Substitutions in a minibinder against a TetR-family regulator

The target was a TetR-family transcriptional regulator from Pseudonocardiaceae, or possibly one domain of it. Its binding site spanned helices and loops, with exposed proline, valine, leucine and aromatic side chains lying among polar and charged groups.

Target sequence: MAPDAARRSDRSRRAILAAALELVETVGYAKLTIEAVAARAGVGKQTIYRWWPSKGPLLFDAFVELSAVGRAVRPWGDLGDDLKAELRDAIGELVERRFDQVCRVLVHEARTDLVTLLLTPRRVVMEQRLATAQRAGEIRGDVDVPAAVELLLGPVYHRWLLRTGPLTGTFSDTVVDLTLRALRG

Starting binder, 69 residues: SIEQLENTLRYLDNQIESNRERIEILRKSKEKGDPEAEDPIEYFKKRRAKFKEQYRETAEALEKAKRAQ

Predicted structure:
């Protein structure tokens, strides 16, 4: 019975998160309510409050569910390959329909602070990777690691936000190659 | 395996740091008067604490595995 209860609980949790994402797409974040999420998910409000005290944490879990960062644990190898994999994953995330639509809704509402919360794990993993490379002498010791991460992610987010060109692995691989030449030079 | 435990520690460290930064972003929103910022701060604090406990447990397992070699 415990495995069946856990499956029902997990199914309800996913339904609640899906409902929250659908509602953000249709009514935006400002107008989202726990009551509307409960109705859409077919649950009572108290079921939602068992997991989330308010719509903020609920949406943050829903946004985390959309994110690819932190789902796959992979060993680190060559620095260039690792960074290329991270940027290709970032592109895959950004072009995914629901992630794309939710993030654009948040940008439209001047809630880029919430978009930043969604994107934090990607920035952190890249900062950790570059900091490790720096300690190992693979990039210069005077490199400002947060700034280097901005050089890596910025062109991808710029192209995504302003639609200035296609988001391809070839593009992001080029960004990595150019950035590493600057960090090693 | 030792490699798997090391990879898990990197993942947990990412989660601990990501939730620290999320808390900081929300604290700035609270300073600007966002009444909705308080509940998410406590939520992410609890998540961070949970990941820190998992980190401690995994680090102990890694040390045991290294001593057994």
């Amino acid at each position: 019975m415990a495995p069946d209860a856990a499956r029902r609980s997990d199914r309800s949790r996913r339904a609640i998160l899906a409902a929250a994402l659908e509602l953000v797409e249709t009514v935006g974040y400002a107008k989202l309510t726990i009551e509307a999420v409960a109705a859409r998910a077919g649950v009572g409000k108290q079921t939602i409050y068992r997991w989330w005290p308010s719509k903020g944490p609920l949406l943050f879990d829903a946004f985390v569910e959309l994110s690819a960062v932190g789902r796959a644990v992979r060993p680190w190898g060559d620095l260039g390959d690792d960074l290329k994999a991270e940027l290709r994953d970032a592109i895959g995330e950004l072009v995914e329909r629901r992630f794309d639509q939710v993030c654009r809704v948040l940008v439209h509402e001047a809630r880029t602070d919430l978009v930043t919360l969604l994107l934090t794990p990607r920035r952190v993993v890249m900062e950790q990777r570059l900091a490790t490379a720096q300690r190992a002498g693979e990039i210069r010791g005077d490199v400002d690691v947060p700034a280097a991460v901005e050089l890596l992610l910025g062109p991808v987010y710029h192209r995504w936000l302003l639609r200035t060109g296609p988001l391809t692995g070839t593009f992001s691989d080029t960004v990595v190659d150019l950035t590493l030449r600057a960090l090693r030079g | 395996s030792i490699e798997q435990l090391e990879n898990t520690l990197r993942y947990l460290d990412n989660q601990i740091e990501s939730n620290r930064e999320r808390i900081e972003i929300l604290r700035k929103s609270k300073e600007k008067g966002d009444p909705e910022a308080e509940d998410p701060i406590e939520y992410f604090k609890k998540r961070r604490a949970k990941f820190k406990e998992q980190y401690r447990e995994t680090a102990e397992a890694l040390e045991k595995a290294k001593r057994a070699q």

All structures and effects on binding were computed, and none was tested experimentally.

In the starting model, binder helix 1 ran along the target's loop from G70 to W76 and its helical stretch from D113 to Q128. Binder helix 2 faced target residues P53 to D61. Each trial made one substitution in the current lead, which at first was the starting binder.

Trial 1 made Y11N in helix 1, where the tyrosine lay against target G70 and V73. The substitution was predicted to be about neutral with respect to affinity. Asparagine kept V73 but not G70, and the contacts of binder N7 with target V73 and binder P40 with target P57 also lapsed. The aromatic ring apparently contributed little in this background. The current lead kept Y11.

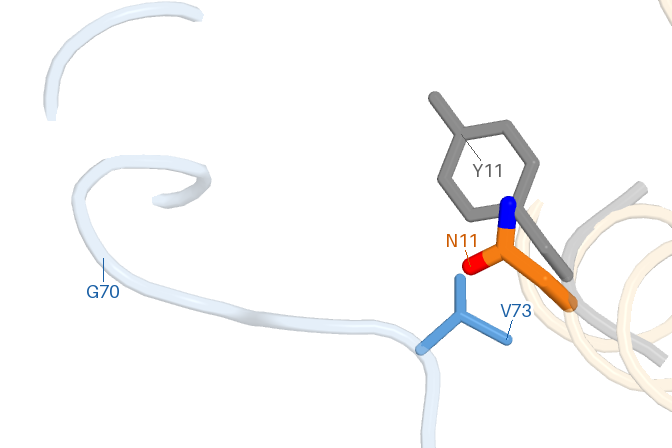
Y11N beside target G70 and V73, with the old side chain in gray, the new one in orange and target residues in blue. Each close-up shows one of several predicted models, with close polar atoms joined by dashes; the text goes by what most predictions agree on, which may be fewer bonds.

Trial 2 tested R10Y, replacing a helix 1 arginine that rested against target W76. Introducing R10Y lowered the predicted affinity. The variant could not be placed reliably on the target, so its contacts offered no explanation. A rigid ring may have been a poor substitute for a long, flexible side chain beside this loop. R10 stayed.

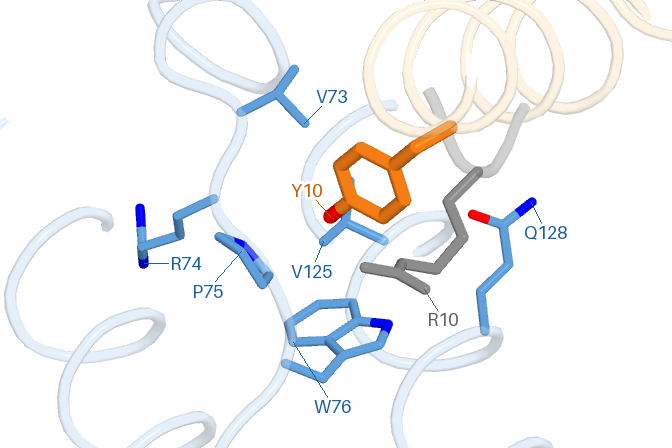
R10Y with target loop residues V73 to W76, along with V125 and Q128.

Trial 3 made S18D in helix 1, where the small serine touched target P121. Given S18D, the model expected diminished binding. The binding arrangement was uncertain, leaving the cause open, although a carboxylate would plausibly be costly to strip of water next to a nonpolar proline ring. The current lead was unchanged.

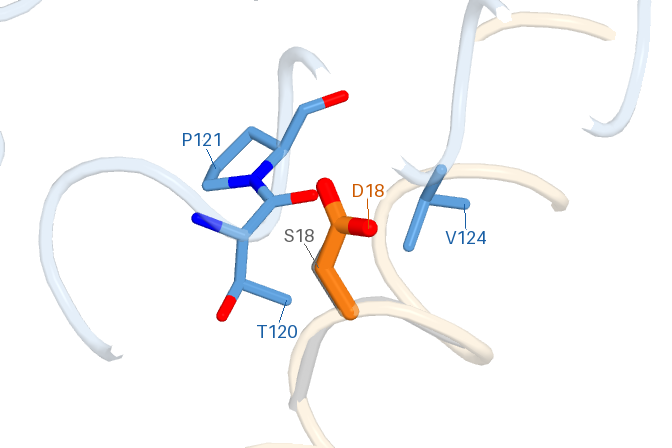
S18D, with the variant laid onto the earlier design's pose, beside target T120, P121 and V124.

Trial 4 moved to helix 2 with P40D. The proline sat against target G56, P57 and F60. The computed annotation for P40D was strongly affinity-enhancing. Aspartate stayed against target P57 and formed a hydrogen bond with S54. Elsewhere, binder N14, R22 and E36 gained contacts with target V124, F60 and S54, respectively, while E36 lost its hydrogen bond to target Y29. A short carboxylate is a good partner for a serine, and removing proline's backbone constraint may also have let the helices settle differently. The trial could not separate these effects. The P40D variant became the current lead.

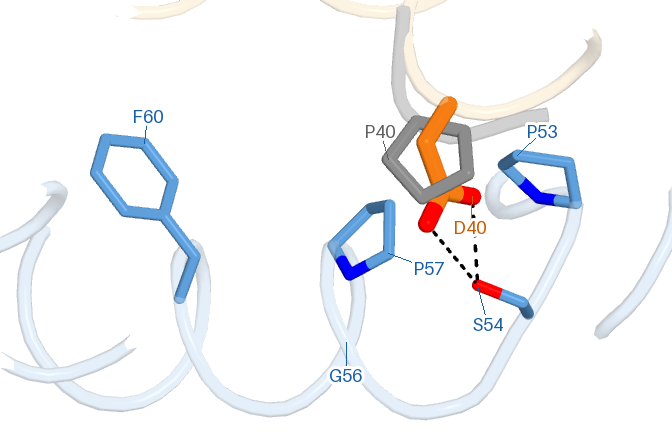
P40D among target P53, S54, G56, P57 and F60.

Trial 5 made R22I in helix 1. The arginine contacted target F60, L117 and P121 and hydrogen-bonded to the L117 backbone. The R22I substitution enhanced predicted affinity for the target. Isoleucine gave up the hydrogen bond and P121, fitting against F60, L117 and T120. Binder N14 shifted from target V124 to V125, binder L26 reached target L117, binder F44 reached target P57, and binder E21 left target T120. A compact hydrocarbon probably suited this largely nonpolar patch better than a long, charged side chain. R22I was carried forward with P40D.

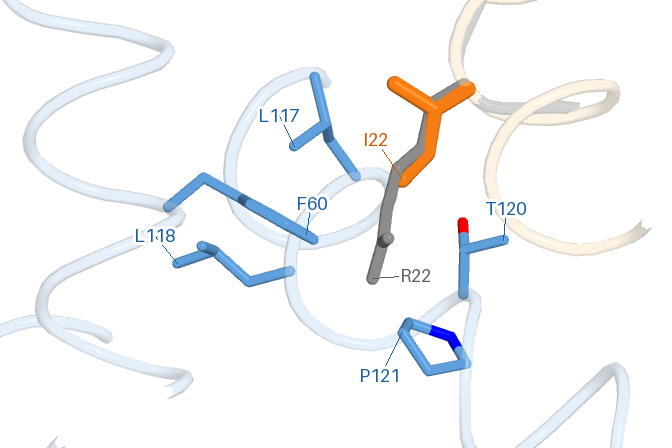
R22I with target F60, L117, L118, T120 and P121.

Trial 6 tested L26I one helical turn farther along, where the leucine now touched target L117. Introducing L26I kept the modeled affinity about where it was. Isoleucine made the same contact, suggesting that either branching pattern could supply the nonpolar surface needed here. The current lead retained L26.

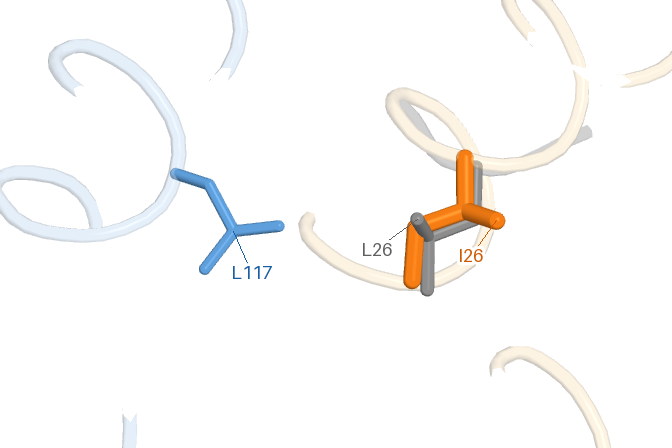
L26I next to target L117.

Trial 7 made N14H in helix 1. The asparagine hydrogen-bonded to the backbone of target P121 and lay against V125. With N14H, binding was expected to improve. Histidine preserved both interactions and added packing against target P121 and V124, while binder Y11 gained a contact with target R71. The likely advantage was that the imidazole ring could still donate the hydrogen bond while covering more of the proline and valine surface. N14H joined P40D and R22I in the current lead.

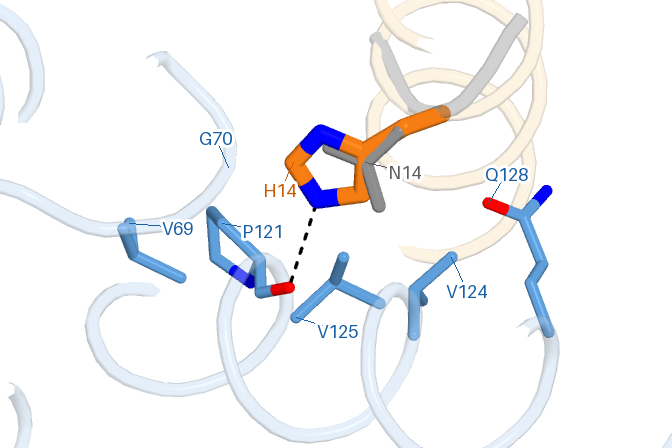
N14H surrounded by target V69, G70, P121, V124, V125 and Q128.

Trial 8 tested E3Q near the start of helix 1, where the glutamate only grazed target P75. The prediction classed E3Q as roughly affinity-neutral. Glutamine made no persistent contact with the target, so the position was probably too peripheral for its charge to matter much. The substitution was not adopted.

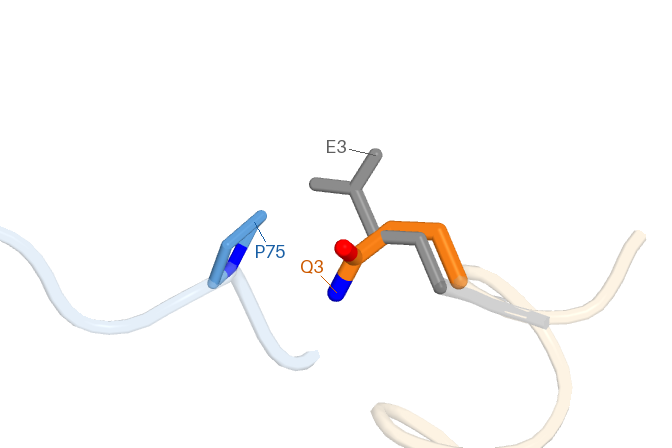
E3Q near target P75.

Trial 9 made I22L, replacing the isoleucine seated against target F60, L117 and T120. The I22L substitution reduced the computed affinity. Leucine touched the same residues, but the salt bridge between binder E21 and target R123 was lost. Hydrophobicity alone therefore seemed insufficient at this position. Moving the branch point away from the backbone may have altered the fit enough to disturb the neighboring charge pair. I22 was kept.

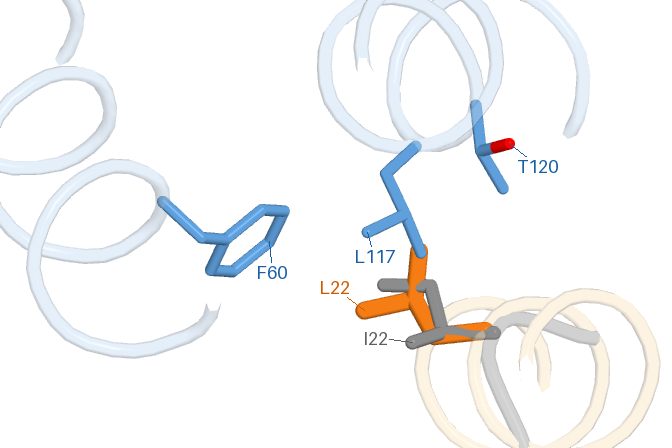
I22L against target F60, L117 and T120.

Trial 10 applied the same exchange at another helix 1 position, I25L, where the isoleucine contacted target T116 and L117. Introducing I25L left the predicted affinity essentially as before. Leucine maintained both contacts, which suggested that branching mattered less here than at binder position 22. The current lead still carried I25.

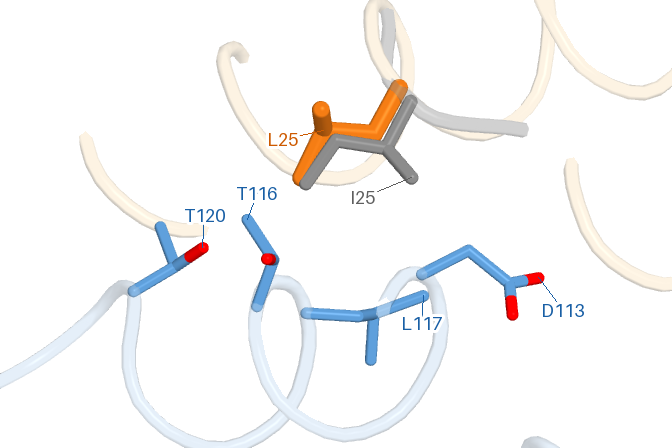
I25L with target D113, T116, L117 and T120.

Trial 11 made L26S at the binder leucine adjoining target L117. Given L26S, the model expected weaker binding. Serine scarcely reached L117. New interactions appeared elsewhere without making up the difference: binder S29 hydrogen-bonded to target D113, binder D34 formed a salt bridge with target R111, and binder E36 touched target K55. Together with the tolerance for isoleucine, this pointed to a need for nonpolar bulk at position 26. The leucine remained.

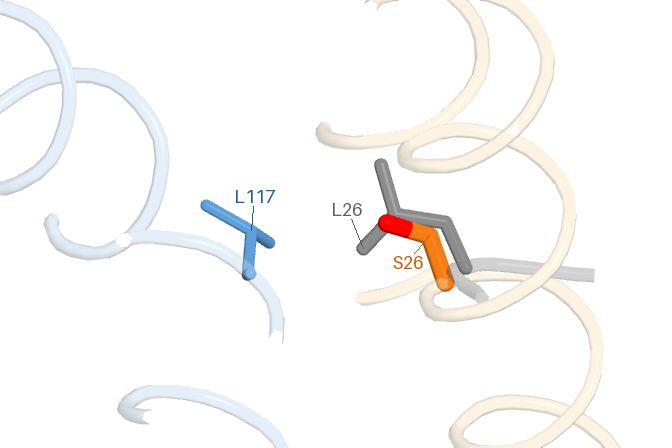
L26S beside target L117.

Trial 12 tested R47N in helix 2, where the arginine formed a salt bridge with target D61 in the current lead. The computed annotation for R47N was affinity-reducing. Asparagine had no lasting contact with the target. Being shorter and uncharged, it presumably lacked both the reach and the attraction needed to pair with the aspartate. R47 was retained.

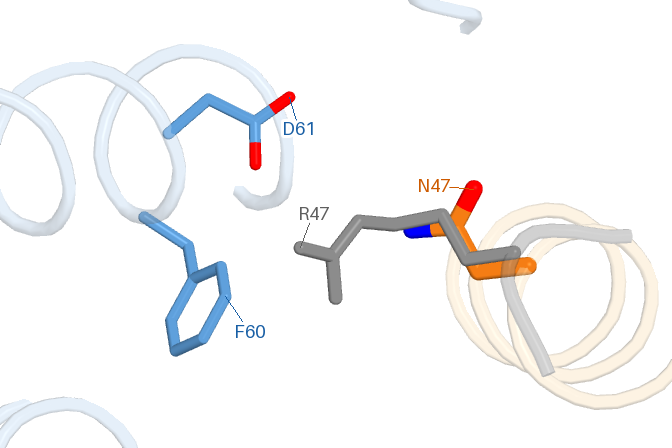
R47N with target F60 and D61.

Trial 13 made F44L in helix 2, where the phenylalanine lay across target P57 and F60. The F44L substitution was predicted to reduce affinity sharply. Leucine held on to F60 but lost P57. The changes extended to helix 1, where binder R10 traded target W76 for P75, binder Y11 lost target R71, and binder I25 lost target T116. The broad aromatic ring may have helped seat the whole binder in a way the smaller leucine could not. The current lead kept F44.

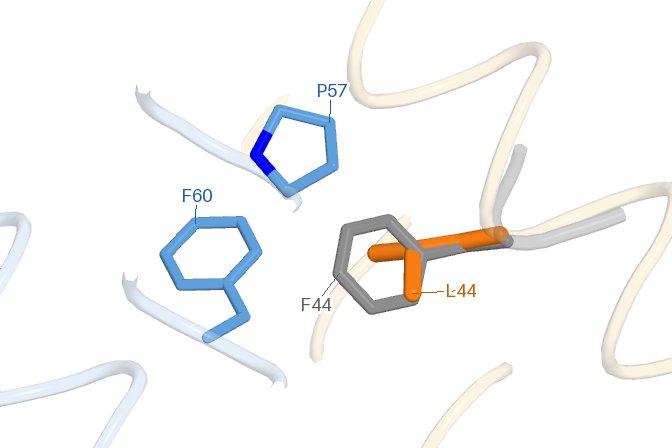
F44L facing target P57 and F60.

Trial 14 tested I25F at the binder isoleucine resting on target T116 and L117. Introducing I25F lowered the modeled affinity. Phenylalanine retained L117 and reached target D113 and L114, but left T116. Binder L26 also lost target L117, and binder Y11 lost target R71. Since leucine had been tolerated here, the larger, stiffer ring probably crowded its surroundings and displaced useful packing. It was not carried forward.

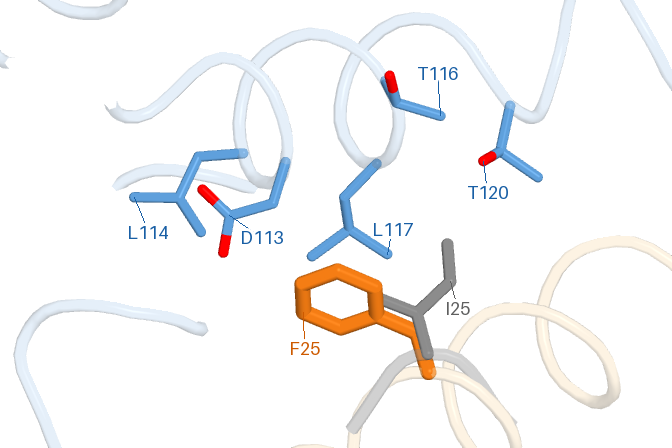
I25F among target D113, L114, T116, L117 and T120.

Trial 15 made E17F in helix 1, where the glutamate lay along target V124. Given E17F, binding was expected to diminish. Phenylalanine only brushed target V124 and Q128. Binder R10 again moved from target W76 to P75, and binder Y11 lost target R71. Binder E21 was no longer close to the like-charged target E127, but any relief was insufficient. The ring apparently could not lie against the valine as the flexible glutamate had, despite being more hydrophobic. E17 stayed.

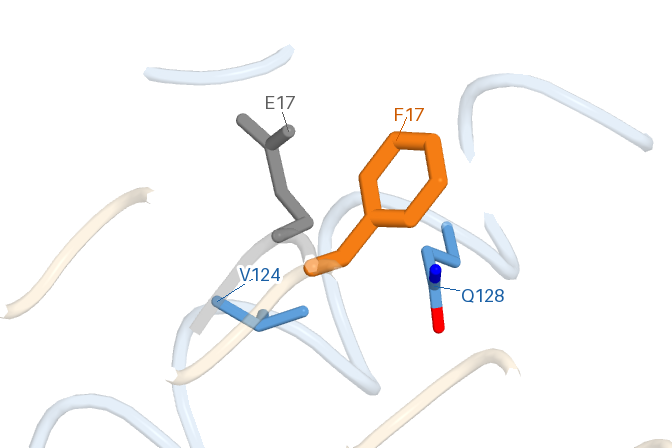
E17F beside target V124 and Q128.

The best design overall carried N14H, R22I and P40D. It was predicted to bind far better than the starting binder, and its interface was modeled with confidence.

Final binder: SIEQLENTLRYLDHQIESNREIIEILRKSKEKGDPEAEDDIEYFKKRRAKFKEQYRETAEALEKAKRAQ

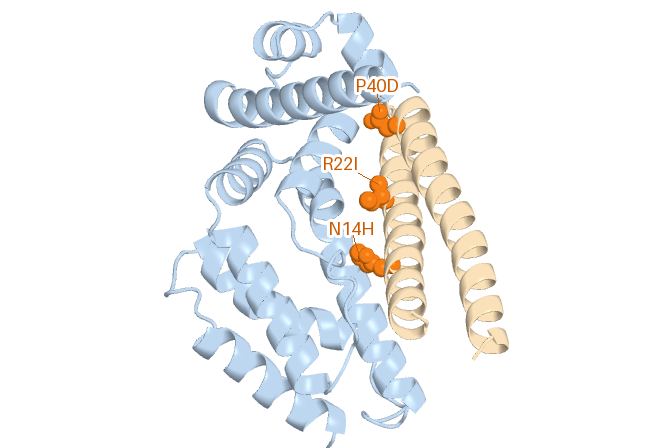
The whole final complex, with the target in pale blue, the binder in pale orange and the side chains from N14H, R22I and P40D as orange spheres.

The predictions favored a closely fitted nonpolar center over target P57, F60 and L117. On the binder, this meant an aromatic ring at position 44, isoleucine in preference to leucine or arginine at 22, and either isoleucine or leucine at 25 and 26. Around that center they favored polar binder residues with specific partners: aspartate at 40 for target S54, arginine at 47 for target D61, and histidine at 14 for the backbone of target P121 and the nearby valines. Binder R10, which in the final model lay against target W76 and hydrogen-bonded to the backbone of R74, also appeared worth keeping. Binder positions 3 and 11 tolerated the substitutions tried.

The predictions argued most strongly against shrinking binder F44 to leucine or retaining proline at 40. They also disfavored serine at 26, asparagine at 47 and phenylalanine at 17 or 25, and, for less clear reasons, tyrosine at 10 and aspartate at 18. Added hydrophobicity appeared to help only where the side chain's shape fitted the target surface.